# A minibinder at the phenylalanine loop of a glutaredoxin-domain protein

A phenylalanine sits on a loop of this glutaredoxin domain-containing protein from Marispirochaeta, directly before a cysteine. The site around it combines hydrophobic side chains with charged ones on neighboring helices, and the binder is a helical protein of 79 residues.

Target sequence: MKADYTKPEGGLETPELTLYGLSFCDHCREAKELLESMGLSFRYLQVDRLPKKEIVRIKRKIEPAGGKSIVYPVLKTDNDFLYGFDQTIWQQKLRQAAEVR

Starting binder: GRKEAEEVIDTAYALLGDERLVEKVRAFIEEVGDPYAFDALLNEAMRKGLNDPEVRAKLEKAFGKDDAETILESLAVLQ

The predicted pose of the binder on its target:
Amino acid sequence: MKADYTKPEGGLETPELTLYGLSFCDHCREAKELLESMGLSFRYLQVDRLPKKEIVRIKRKIEPAGGKSIVYPVLKTDNDFLYGFDQTIWQQKLRQAAEVR
Amino acid sequence: GRKEAEEVIDTAYALLGDERLVEKVRAFIEEVGDPYAFDALLNEAMRKGLNDPEVRAKLEKAFGKDDAETILESLAVLQ
């Protein structure tokens, strides 16, 4: 169930976040832990658990430009996609997204 | 442990959809004595690339050439 992002909690509104991962992916766990440590609400989707038709649909939604392979995890923010977990980069982007709102 | 092995087997079934091949994954985990051994191979494949010769050699050693190819094709769907 999606959180209500129109009601501020403790000040700044959080962006709507979706974390796309794989059930066997070790860096996806690290990404999930970072989002939790920052107190962020997010949806978590294990792409490999989806039926093949849904995998195709999700790949088209999250694939990077230029026909490059998807590097998991993928974090979708309101305005951006982050591919491959990097703690410093993800923290910086998430702070910037919160400040714009 | 048994719970971790069951989670890996559930993942293998979702990825592969072939009970015979999933049973080979179960046998591999039991032989190595590490419930995460299959996940480790999958992570290495996704990180190094599905055409990496070391990855391919490891999968072929564990599962044979035909089954290794099936595993790699299943991973390719995700990328």

All structures and binding outcomes here are computed predictions, with no measurement behind them. Each mutant is built on and compared with the current lead, the best design up to that point. Mutated residues always belong to the binder.

## The surface around the target's Phe24

Leu78→Arg probably leaves the binder holding the target far less tightly. Leu78, in helix 5, rests against the target's Leu22, Phe24, Asp48 and Ile55, and its backbone hydrogen-bonds to Tyr72. The mutant cannot be placed reliably. Despite the nearby aspartate, this mostly hydrophobic spot seems to suit a long, charged side chain poorly.

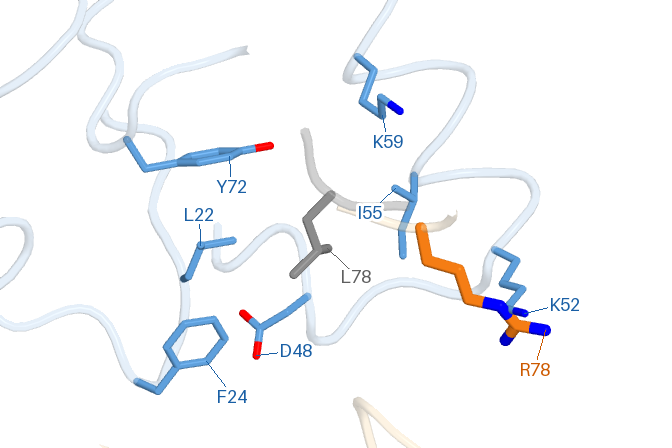
Leu78→Arg overlaid on the earlier pose near the target's Leu22, Phe24 and Ile55, with the old side chain gray, the new one orange and target residues blue. In every panel, a dashed line is a polar contact in that particular model; some don't hold up in repeat predictions, and the text doesn't count them.

The mutant combining Asp10→Ser, Asn43→Asp, Ala76→Leu and Leu78→Val shows greatly reduced predicted binding. In the lead, Asp10 and Ala76 only graze the target, while Asn43 hydrogen-bonds to the backbone of its Phe24 and Asp26. Valine may be too short to replace Leu78, but no dependable complex emerges and the mutations cannot be judged separately.

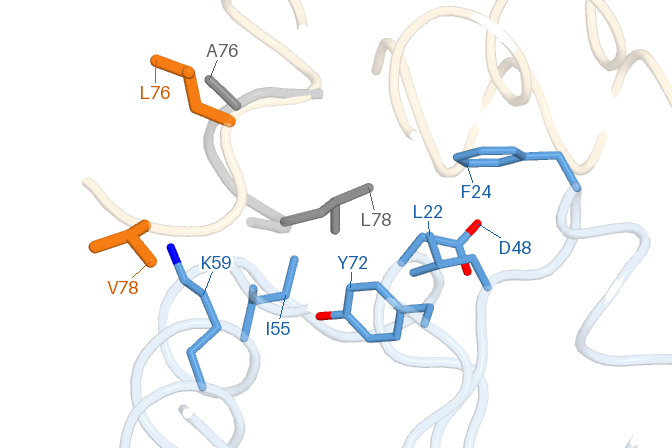
Leu78→Val and Ala76→Leu overlaid on the earlier pose near the target's Leu22, Phe24, Ile55 and Lys59.

The predicted consequence of Leu42→Ala is weakened binding. Both side chains touch the target's Phe24 from helix 3, but a methyl group presumably covers less of the ring than leucine does.

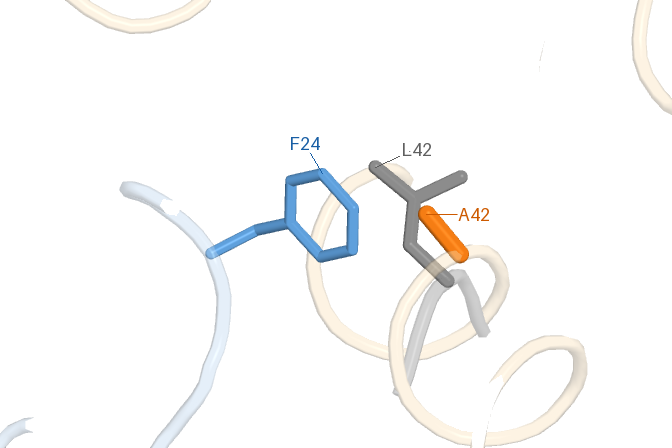
Leu42→Ala beside the target's Phe24.

## The binder's C-terminal end

With Gln79→Trp, modelled target engagement falls below that of the lead. The terminal glutamine lies against the target's Ser69 and makes a backbone-to-backbone hydrogen bond with Ile70. Tryptophan touches Ser69, Ile70 and Tyr72, and the binder's Met46 gains contact with the target's Leu22 and Cys25, but the hydrogen bond disappears. That loss may outweigh the added packing.

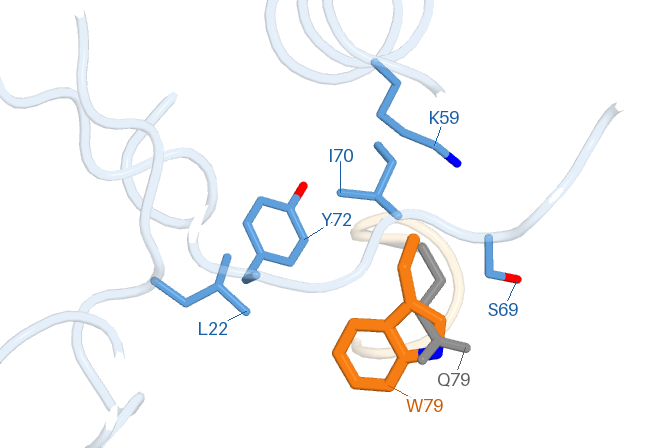
Gln79→Trp near the target's Ser69, Ile70 and Tyr72.

Val77→Glu probably leaves the binder attached about as tightly as before. Valine's backbone hydrogen-bonds to the target's Lys59; glutamate keeps this bond and adds a salt bridge to Lys52. Surface ion pairs often barely repay the cost of shedding water, which may be the case here. Valine stays.

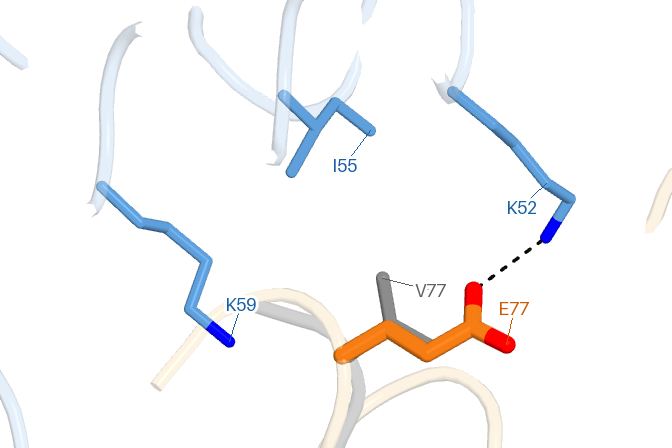
Val77→Glu near the target's Lys52, Ile55 and Lys59.

The Val77→Phe mutant shows improved predicted binding. The backbone bond to the target's Lys59 persists, and the ring now lies across Lys52, Ile55 and Val56, a helical surface that valine does not pack against. Covering these hydrophobic groups, including the lysine's hydrocarbon stem, is the likely benefit. The binder's Asn43 also settles against the target's Asp26. This mutant becomes the current lead.

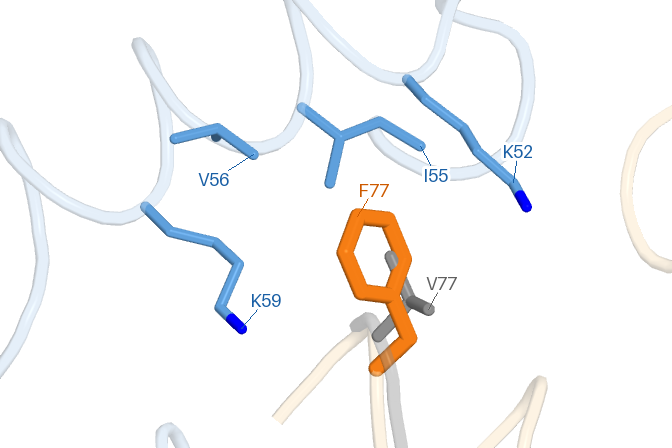
Val77→Phe near the target's Lys52, Ile55, Val56 and Lys59.

The expected consequence of Gln79→Arg is roughly preserved binding. Like glutamine, arginine touches the target's Ser69 and pairs with the Ile70 backbone. Taken with the tryptophan result, this suggests that the main chain matters most at this position. Gln79 is retained.

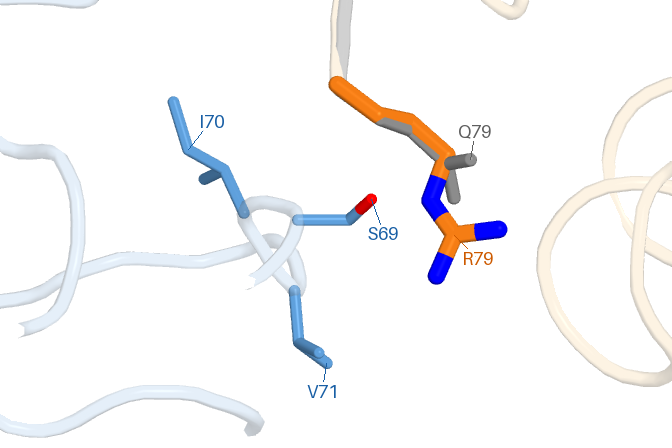
Gln79→Arg near the target's Ser69, Ile70 and Val71.

## The contact faces of helices 3 and 5

Under Glu7→Gln, Leu42→Ile, Asn43→Trp and Leu78→Phe together, predicted engagement drops sharply. Position 7 still brushes the target's Arg49, and position 42 still meets Phe24. Trp43 reaches the target's His27 but forfeits asparagine's hydrogen bonds, while Phe78 trades contact with Phe24 for Val47. The larger rings may fit badly, though neither is tested alone.

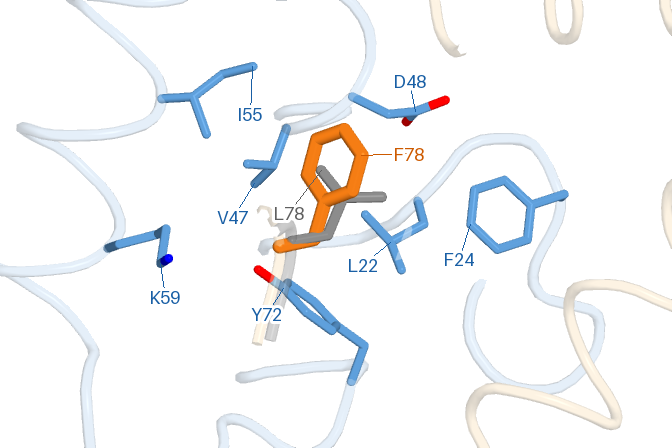
Leu78→Phe among the target's Leu22, Phe24, Val47, Asp48 and Ile55.

Asp39→His, Leu42→Tyr, Asn43→Arg and Leu78→Met probably leave the binder far more loosely attached. All the replaced residues touch the target's Phe24, so much of that ring's surroundings changes at once. The mutant's position on the target is uncertain, and no single mutation can be blamed.

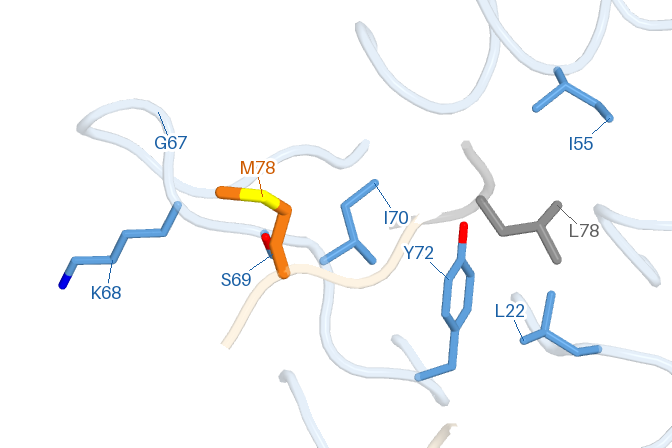
Leu78→Met overlaid on the earlier pose near the target's Leu22, Ile55, Ile70 and Tyr72.

The Phe77→Ser mutant shows reduced predicted binding. Serine keeps the backbone bond to the target's Lys59 but gives up the packing on Lys52, Ile55 and Val56, and the binder's Asn43 no longer rests against the target's Asp26. This reversal supports the idea that the ring contributes by covering the helix.

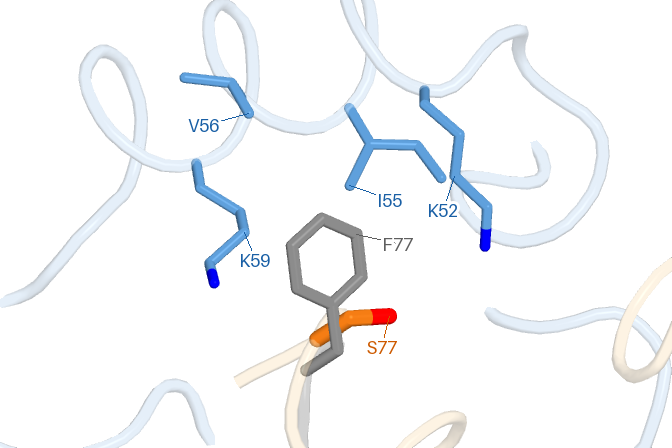
Phe77→Ser near the target's Lys52, Ile55, Val56 and Lys59.

The computed consequence of Asn43→Asp, made alone, is strengthened binding. Asparagine hydrogen-bonds to the backbone of the target's Phe24 and Asp26 and touches both, along with Cys25; aspartate keeps only the Cys25 contact. Meanwhile the binder's Lys3 gains a hydrogen bond to the backbone of the target's Ser23. These contacts do not readily explain the gain. Asp43 joins Phe77 in the current lead.

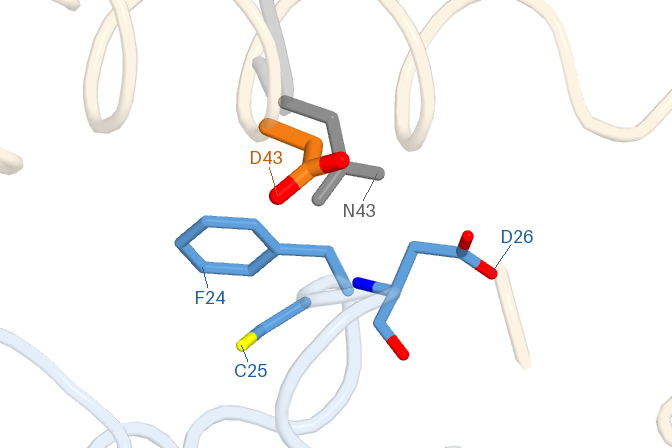
Asn43→Asp near the target's Phe24, Cys25 and Asp26.

With Phe77→Ala, modelled engagement is greatly reduced. Alanine is too small to span the target's Lys52, Ile55 and Val56, and the prediction no longer settles on a trustworthy complex. The direction agrees with serine, tried on the previous lead, although the steeper fall is unexplained.

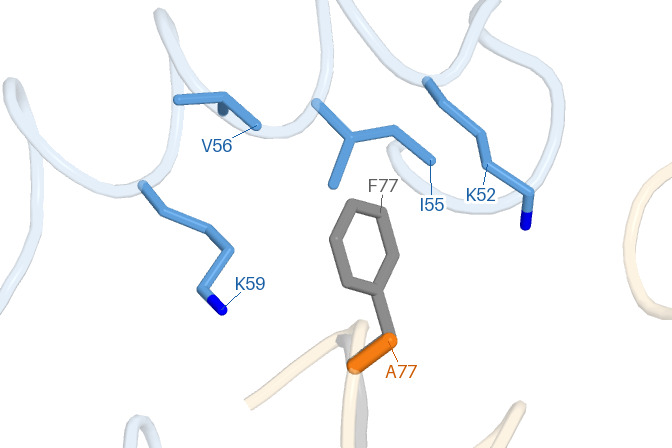
Phe77→Ala overlaid on the earlier pose near the target's Lys52, Ile55 and Val56.

## Helix 1 and the target's Arg49

Thr11→Gly probably leaves the binder gripping about as tightly as the lead. Threonine hydrogen-bonds to the target's Ser23 and Arg49, whereas glycine only skims Arg49. The binder's Lys3 also loses its bond to Ser23, and Asp43 comes close to the target's like-charged Asp26. These hydrogen bonds appear dispensable, but the mutant offers no gain and is set aside.

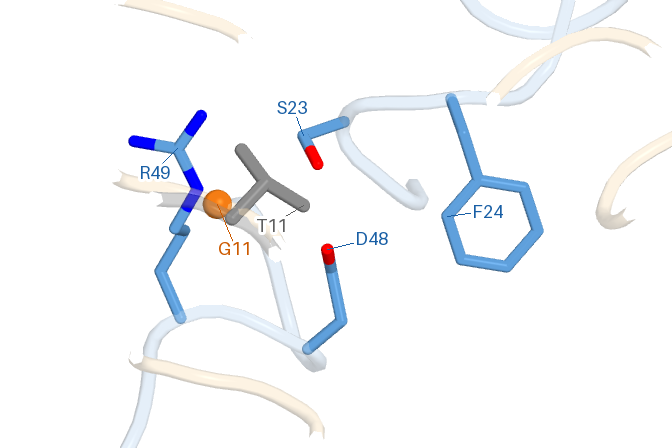
Thr11→Gly near the target's Ser23, Phe24 and Arg49.

The Asp10→Tyr mutant shows much poorer predicted binding. Aspartate lies at the fringe of the target's Arg49; tyrosine instead grazes Leu50 and Pro51, and the binder's Lys3 loses its bond to Ser23. Such light contacts hardly explain so large a drop. Added bulk or the lost negative charge may shift how the binder sits.

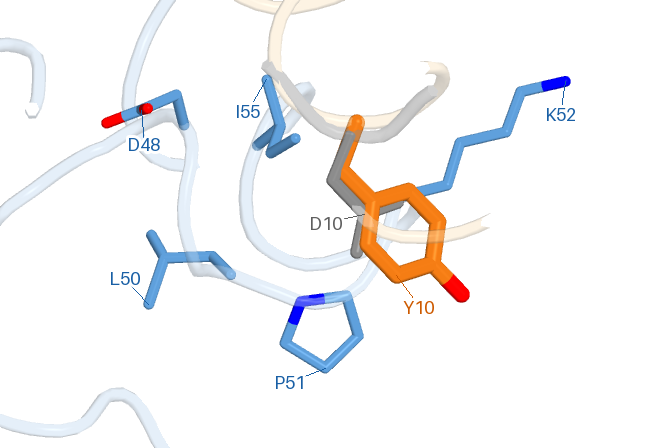
Asp10→Tyr, with the old binder overlaid on the new pose, near the target's Asp48, Leu50 and Pro51.

## Across the binding face

The predicted consequence of Lys3→Arg, Asp39→Lys, Phe77→Tyr and Leu78→Ile is severely weakened binding. Arg3 loses the bond to the target's Ser23, while Lys39 still touches Phe24 and Ile78 keeps leucine's partners. Tyr77 gains a hydrogen bond to the backbone of the target's Lys52 but leaves Val56. Lys39 might be repelled by the target's Arg49, yet the contacts single out no cause.

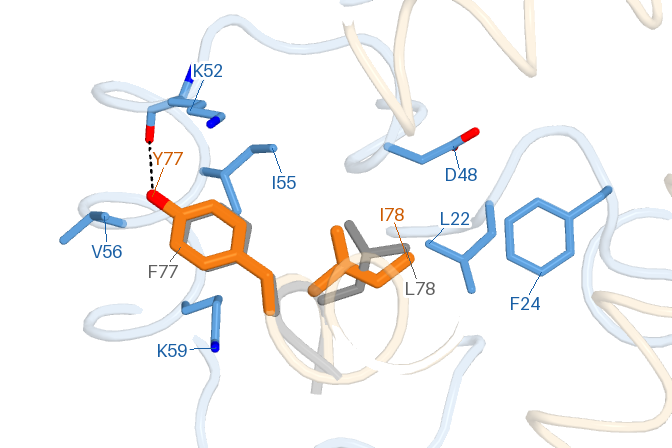
Leu78→Ile and Phe77→Tyr near the target's Leu22, Phe24, Lys52, Ile55 and Val56.

With Phe77→Lys, expected engagement falls far below that of the lead, and no reliable binding geometry is found. The mutation removes the ring and brings a positive charge near the target's Lys52 and Lys59. Repulsion would be consistent with the earlier tolerance of glutamate here.

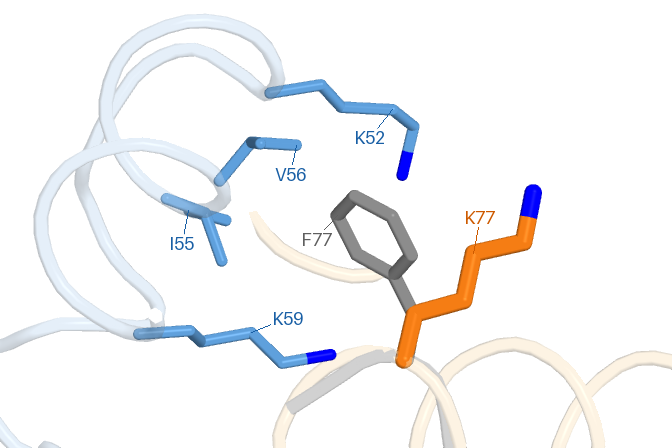
Phe77→Lys overlaid on the earlier pose near the target's Lys52, Val56 and Lys59.

Leu42→Pro probably leaves the binder holding on much more weakly, and its placement becomes uncertain. Beyond removing leucine from the target's Phe24, proline lacks the backbone NH that a helix needs. Distortion of helix 3 could explain why it costs more than alanine did.

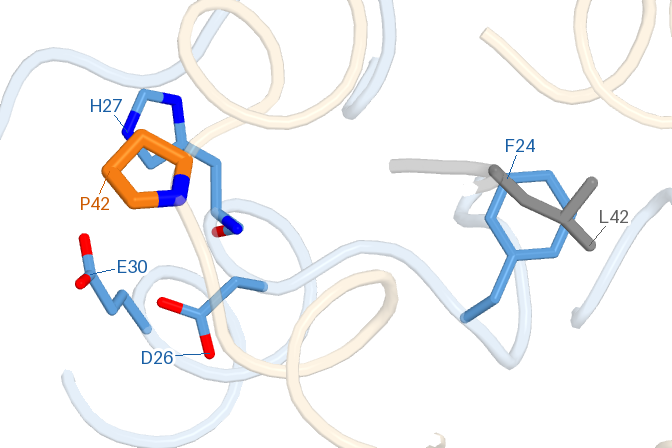
Leu42→Pro overlaid on the earlier pose near the target's Phe24, Asp26 and His27.

The mutant carrying Lys3→His, Leu15→Ile, Leu42→Trp and Leu78→Ala shows greatly reduced predicted binding. Lys3 bonds to the target's Ser23 in the lead, and Leu15 has no lasting contact. Of the leucines against the target's Phe24, Leu42 grows and Leu78 shrinks, plausibly creating both crowding and a gap. With no credible complex to inspect, this remains conjecture.

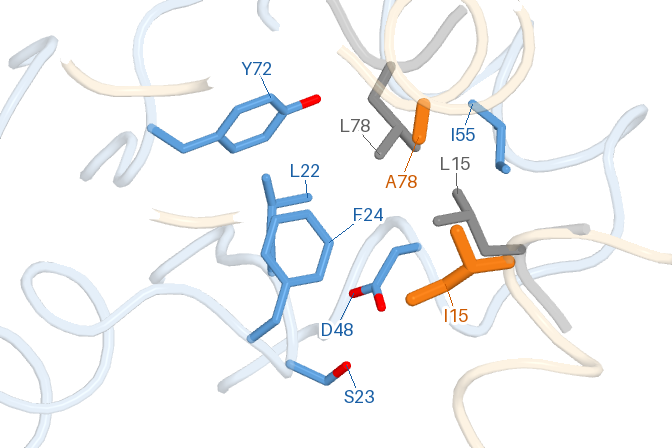
Leu78→Ala and Leu15→Ile overlaid on the earlier pose near the target's Leu22, Ser23, Phe24 and Ile55.

The computed consequence of Thr11→Gly, Glu23→Arg, Asp39→Tyr and Val55→Ala is strengthened binding. Where Asp39 touches only the target's Phe24, tyrosine lies against both Ser23 and Phe24 and hydrogen-bonds to Arg49. The binder's positions 23 and 55 make no persistent target contact before or after. Gly11 brings the same losses and the same Asp43 repulsion risk as it did alone, without net effect then. Tyr39 is thus a plausible contributor, but it is never isolated. All four mutations are carried forward.

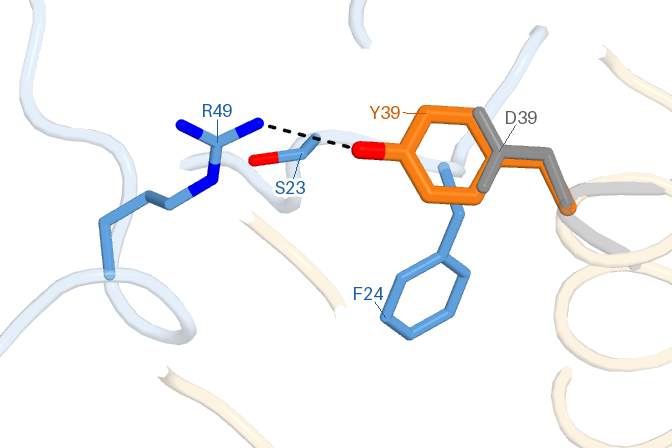
Asp39→Tyr near the target's Ser23, Phe24 and Arg49.

## What the site asks of a binder

This last mutant is the best design overall, with a confidently modelled interface and predicted binding far better than the starting binder's. It carries Thr11→Gly, Glu23→Arg, Asp39→Tyr, Asn43→Asp, Val55→Ala and Val77→Phe.

Final binder: GRKEAEEVIDGAYALLGDERLVRKVRAFIEEVGDPYAFYALLDEAMRKGLNDPEARAKLEKAFGKDDAETILESLAFLQ

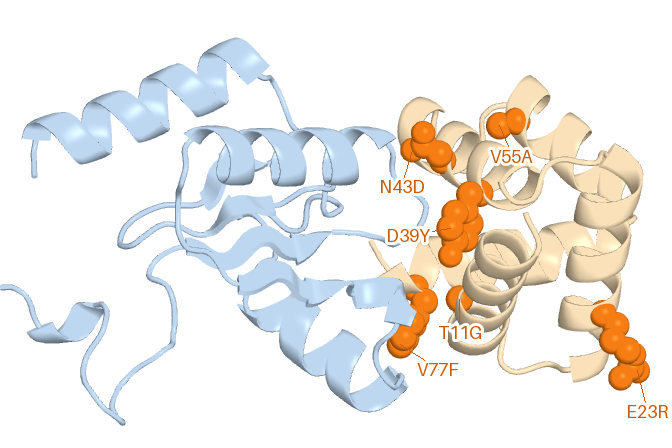
The whole final complex, with the target pale blue, the binder pale orange and side chains that differ from the start as orange spheres.

The predictions favor a largely hydrophobic collar around the target's Phe24, formed by the binder's Tyr39, Leu42, Met46, Leu75 and Leu78. Leucine is preferred at 42 and 78: every mutant altering either is predicted to bind less well, although most carry other changes too. Position 77 does best with phenylalanine across the target's Lys52, Ile55 and Val56. Backbone hydrogen bonds from 77, 78 and 79 to the target's Lys59, Tyr72 and Ile70 accompany this packing, and glutamine and arginine serve about equally at 79.

Aspartate is favored over asparagine at 43, despite the target's nearby Asp26, and tyrosine at 39 has support only in combination. Position 11 can do without its side-chain hydrogen bonds. The predictions argue against arginine at 78, lysine or very small residues at 77, alanine or proline at 42, tryptophan at 79 and tyrosine at 10.